Interviewer: The target is a DUF433 domain-containing protein from Alphaproteobacteria, with this sequence: MGVAADMLKPTEAAVVARVALRDVNRVIDERILPEGFFSLDDGRRVAAAACTLIAFYFDSARRLTSEERLFAIREVGARLSRSRAHAFSSVLDEDWTVRDEFLTIDFAPFVRRTKERMDRLAAARDLITSDPEILGGAPIVRGTRIPAYDVAACVAAALPTKRILEAYPTLDADKVELAALYAEANPVRGRPRSSDPLPAGAVLVAERKTPRRGKGG

The starting minibinder is: MSSEELLREIMRLLRRFGYEARIYEVPDGFIIERAHPELGIRVRLFISREDGEAQLRVFEEFFEALERRAQ

Structure prediction before any mutation:
Amino acid sequence: MGVAADMLKPTEAAVVARVALRDVNRVIDERILPEGFFSLDDGRRVAAAACTLIAFYFDSARRLTSEERLFAIREVGARLSRSRAHAFSSVLDEDWTVRDEFLTIDFAPFVRRTKERMDRLAAARDLITSDPEILGGAPIVRGTRIPAYDVAACVAAALPTKRILEAYPTLDADKVELAALYAEANPVRGRPRSSDPLPAGAVLVAERKTPRRGKGG
Amino acid sequence: MSSEELLREIMRLLRRFGYEARIYEVPDGFIIERAHPELGIRVRLFISREDGEAQLRVFEEFFEALERRAQ
């Protein structure tokens, strides 16, 4: 129920689990995720709850054997599948301790982190909007004409937040972080096509070309 | 800063970094469209009329950071 309702793109799952996109694809390809935690029907999709399992799998690699890691994932996966609930937050109150003889593994930190990251992703989705009448439908910060990807580019270049806010004074530090999170979850895929539309009313006013070497100069 | 001055500063920035680009005017400012011919990647940046001077300074730092990583 709640697990199926929170299906994520692999890029979103990577952001939530704090892993590389290739790691998300790997746990799907190698069937490390239990059945029911991913779907291939309409492109790859990953259950939000599976991000807990993904984060654990890669964080524990230096401390646990493959068999121990897979055992724990299967056990927690079974609990997540039985655990109802509409809201992911309700799972925070449950016991996430896995025991196998003398081994005890506490998944509570991973469950808590996943909830936190899902809340941040939800906040980013709420903050960033598209309106065909504004910049041709480019994703913008709600209530502004500020493109989310312009802000995210500044963050990716490691510019200080104070400097970014000087350029975008209607934003605050939280909105800068959410725009960056949105862009990581929704990266510009592949190479942009030359036919991508410009905003309505855009007028070419300048063009800069560099002289080509060997053009007969 | 006037729109003409802002456009002039955009062109200065592009010249400094040797970027090929098209600049489009929209009601609220300018869009700088830069293509990377070999990679086929298109980058569009928006500079508002109201805050354009501060945004250009940030973008200049952004381009400087890119040049350092690109060698």

Designer: Every structure and binding effect here is a computed prediction, not a measurement.

Interviewer: The first step is A54K. Where does it land relative to the start?

Designer: Below it, by prediction. A54, in the binder's second helix, rests against target A167. Lysine may be too long for that spot, though the variant has no reliable pose to confirm it.

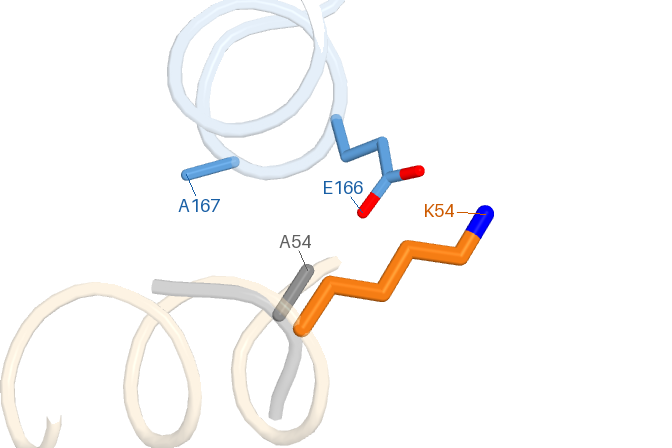
A54K beside target E166 and A167, with the old side chain gray, the new one orange and target residues blue. Throughout, dashed lines are the polar contacts of just the one model drawn; only those that persist from model to model count as bonds in the text.

Interviewer: How does Y24I alter recognition of the target?

Designer: Predicted recognition worsens. Y24, on the binder's first strand, lies against target L198, V203 and L204. No clear binding mode emerges with isoleucine, which probably cannot cover that hydrophobic patch as the broad ring does.

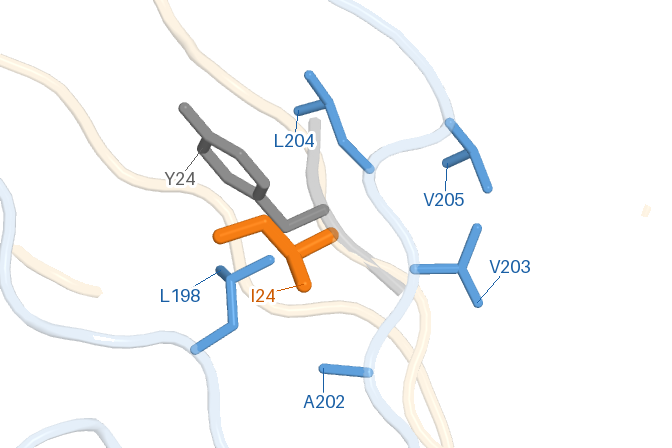
Y24I with target L198, V203 and L204.

Interviewer: Does G18W undermine what the design already does well?

Designer: Yes, it is predicted to. G18 sits in a binder loop, just grazing target R208 and T210. Tryptophan leaves the complex uncertain, perhaps because the loop needs glycine's flexibility or small size.

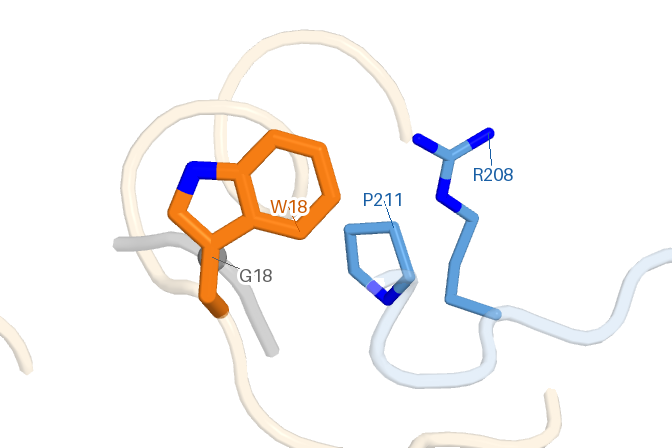
G18W near target R208 and P211.

Interviewer: Where does Q55K land?

Designer: Below the start in the predictions. Q55, in the binder's second helix, hydrogen-bonds to the backbone of target A167 and leans on A167 and Y168. The lysine variant cannot be placed with confidence; a neutral amide may suit this niche better than a charge. The start remains the working design.

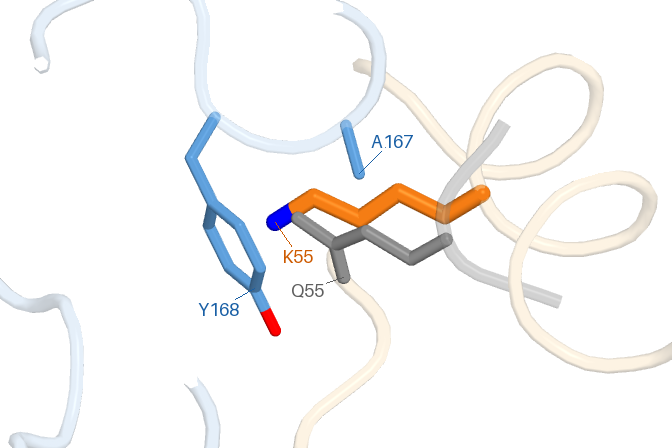
Q55K with target A167 and Y168.

Interviewer: What does L14A/F62L do to recognition?

Designer: Predicted recognition improves greatly, and both changes carry forward. In the binder's second helix, F62 touches target A153 and A157, while leucine keeps only A153. Position 14, in the first helix, skims target R208 either way, and binder I31 gains contact with target L135. Smaller side chains may let the binder settle better, but neither change can be credited alone.

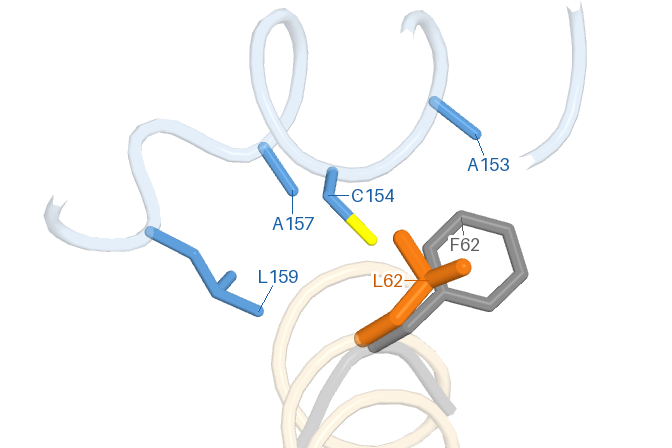
F62L among target A153, C154, A157 and L159.

Interviewer: Does E61D/L62Q undermine the new working design?

Designer: Yes, severely, according to the prediction. Aspartate keeps E61's salt bridge to target R163 but no longer reaches target L159. Glutamine at 62 contacts target A157 instead of A153. The pair plausibly takes nonpolar cover from a hydrophobic surface, though each change's share is unknown.

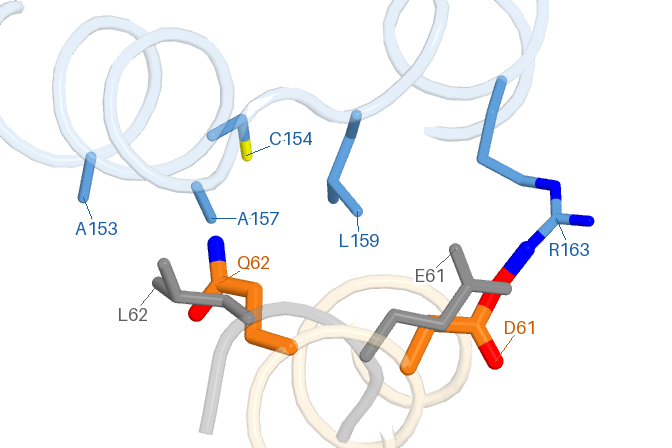
E61D/L62Q with target A153, A157, L159 and R163.

Interviewer: Where does A35I stand against the working design?

Designer: Above it, as computed, so it is kept. Neither alanine nor isoleucine at this site on the binder's second strand touches the target consistently, so the contacts don't explain the gain.

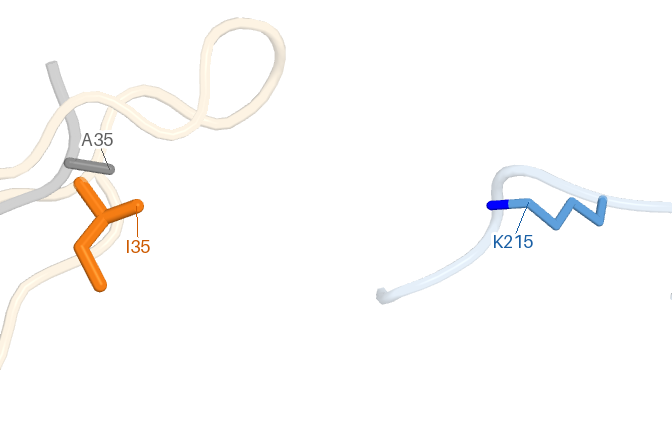
A35I with target K215.

Interviewer: How does Y24M/E25M affect recognition?

Designer: It worsens in the model. M24 retains the tyrosine's partners and adds target A202. M25 keeps the backbone hydrogen bond with target V203 and the contact with V205. Binder I35 and F46 pick up target P192 and R145, respectively, while binder R22 loses target L204. Removing the ring may be the cost, as with Y24I, but the pair doesn't isolate that.

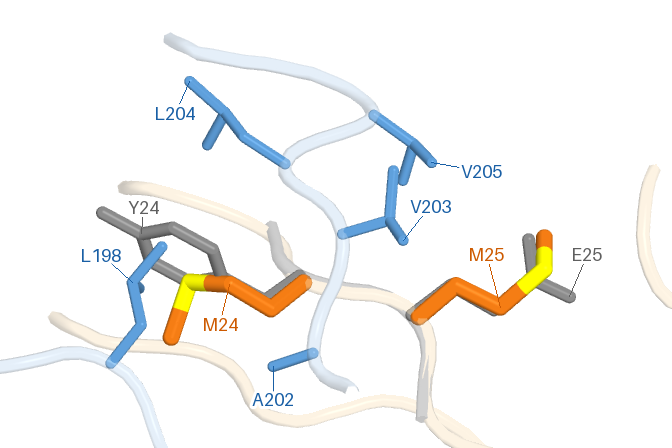
Y24M/E25M with target L198 and A202 through V205.

Interviewer: Does F46N/Q55Y undermine the working design?

Designer: Yes, the predicted loss is large. F46, on the binder's third strand, nestles against target L135 and P147, nonpolar partners poorly suited to asparagine. Tyrosine may also be too bulky where Q55 bonds to the target backbone. Without a dependable pose, either explanation is tentative.

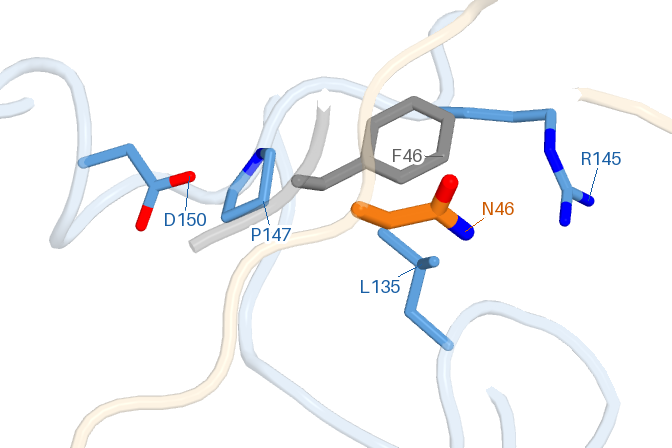
F46N laid onto the earlier design's pose, with target L135, R145, P147 and D150.

Interviewer: Where does F46W/R69K land?

Designer: Far below the working design, by prediction. Tryptophan keeps F46's contacts, including its backbone hydrogen bond to target D150, and adds target R145 and I146. However, binder F59 loses touch with D150, and lysine at 69, in the second helix, gives up arginine's hydrogen bond to the backbone of target A156. The larger ring might displace the binder, or that bond might matter.

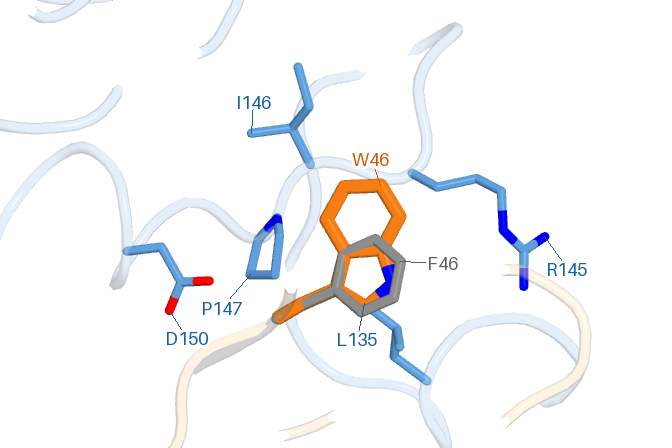
F46W with target L135, R145, I146, P147 and D150.

Interviewer: How does R22N/V58L alter recognition?

Designer: Modelled recognition improves, and both changes join the working design. In the binder's second helix, V58 meets target C154, L159, R163 and A167; leucine also reaches I164 and Y168. On the first strand, N22 stays against target L204 but lacks arginine's salt bridge to E207. Binder E20 gains a hydrogen bond to the backbone of target T210, and binder L62 meets target C154. A better-filled pocket is a plausible reason, though V58L never appears alone.

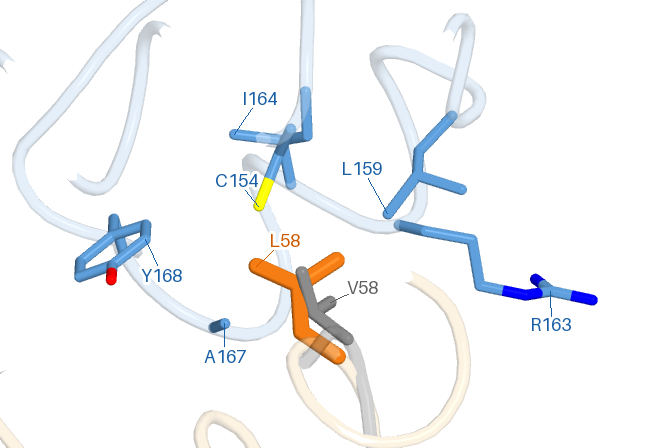
V58L among target C154, L159, R163, I164, A167 and Y168.

Interviewer: Does A14L/N22R undermine that design?

Designer: No, it is predicted to keep pace, and the working design stays. R22 restores the salt bridge to target E207, and L14 only brushes target R208. Binder R42 gains a hydrogen bond to the backbone of target R193, while binder E20 loses one to target T210 and binder F59 leaves target C154. The tie hints that F62L and V58L drive their steps' gains, unless these two reversions offset each other.

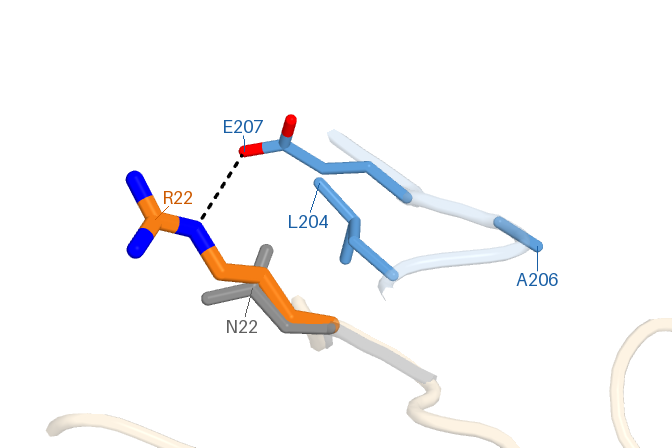
N22R with target L204, A206 and E207.

Interviewer: Where does A21E/A54W rank?

Designer: Below the working design, as computed. Position 21, on the binder's first strand, keeps its backbone pairing with target R208, and W54 touches target E166 as well as A167. The contacts show no clear cause, although this and A54K both fit a preference for a small residue at 54.

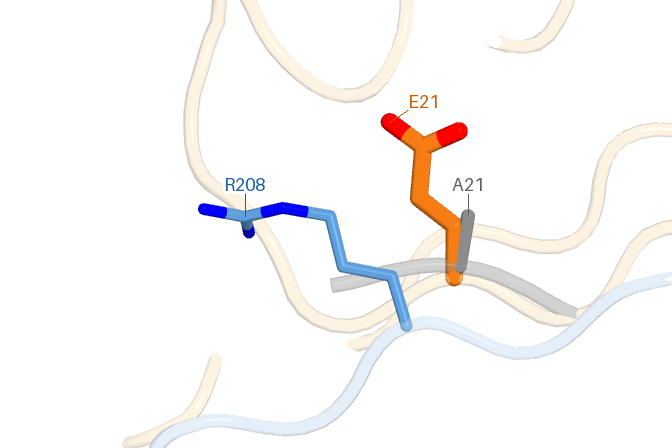
A21E beside target R208.

Interviewer: What does I35A do to recognition?

Designer: Predicted recognition is essentially unchanged, and I35 stays. Again, neither residue holds a lasting target contact. Isoleucine's earlier advantage doesn't recur, so it may depend on the surrounding sequence.

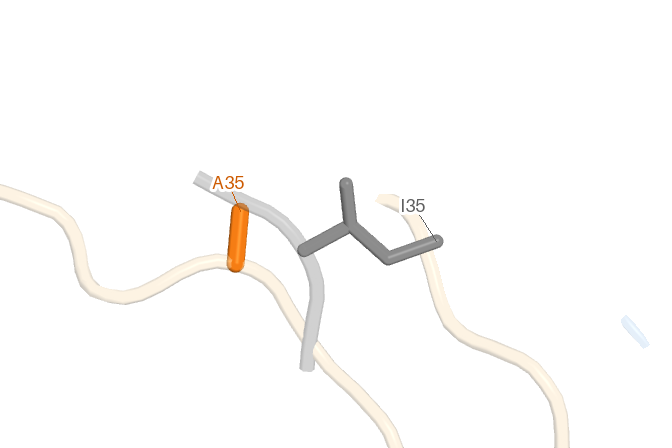
I35A, with no target residue close enough to be drawn.

Interviewer: Does E25W/E61Y undermine the working design?

Designer: No, it holds level in the predictions and is not adopted. W25 preserves the backbone bond with target V203 and the contact with V205. Y61 lies against target L159 and R163, replacing the salt bridge to R163 with a hydrogen bond. Neither negative charge seems essential, at least in this combination.

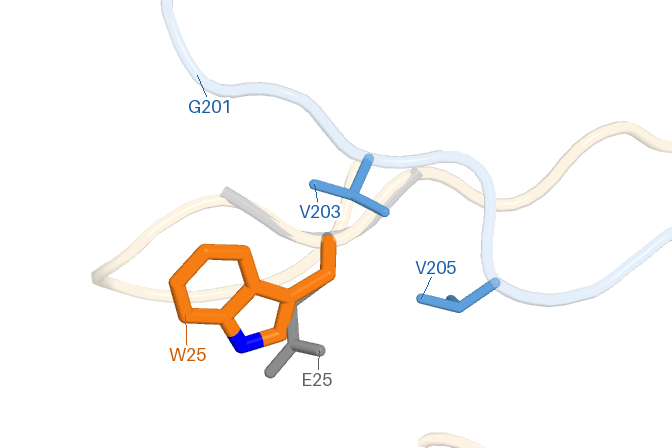
E25W with target G201, V203 and V205.

Interviewer: Where does L7H/E25D land?

Designer: Below the working design, by prediction. L7, in the binder's first helix, covers target V205, whereas histidine contacts A206. D25 keeps the glutamate's contacts, but binder F30 also loses V205. A disrupted hydrophobic cluster around that valine is a likely cause, though the two changes are not separated.

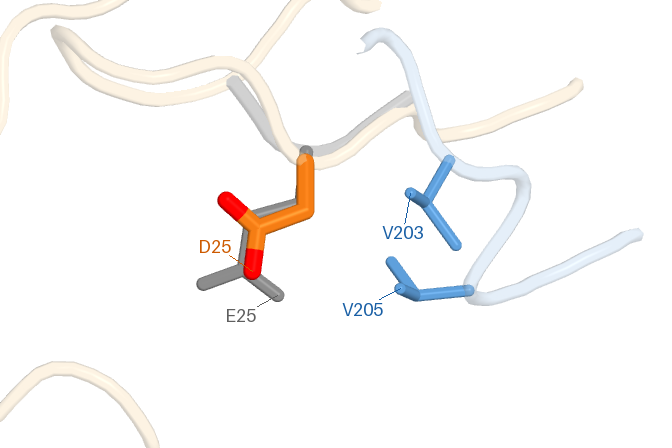
E25D with target V203 and V205.

Interviewer: Which design is best overall?

Designer: The one carrying L14A/R22N/A35I/V58L/F62L, predicted to be far better than the start, with a confidently modelled interface: MSSEELLREIMRLARRFGYEANIYEVPDGFIIERIHPELGIRVRLFISREDGEAQLRLFEELFEALERRAQ

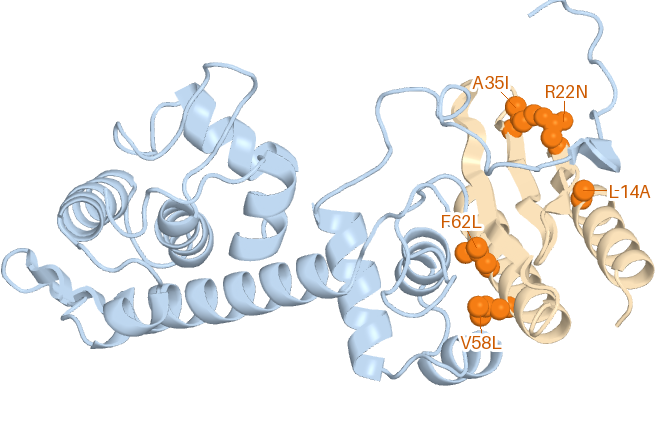
The whole final complex, with the target pale blue, the binder pale orange and side chains that differ from the start as orange spheres.

Interviewer: What does this target want from a binder?

Designer: The predictions favor a strand whose backbone, at binder positions 21, 23 and 25, pairs with the target stretch from V203 to R208. Hydrophobic side chains support it: binder Y24 on target L198, V203 and L204, and binder L7 and F30 around target V205. They also favor phenylalanine at 46, against target L135 and P147.

Along the binder's second helix, they favor a small residue at 54, glutamine at 55 for the backbone of target A167, and leucines at 58 and 62 around target C154. Position 61 seems to want a side chain that reaches both L159 and R163 on the target. Binder positions 14, 22, 25 and 35 look more tolerant.

They argue against bulk at 18 or 54, removing the ring at 24, polar residues at 7, 46 or 62, and tryptophan at 46, though much of that rests on paired changes. Extra contacts alone do not ensure better predicted binding.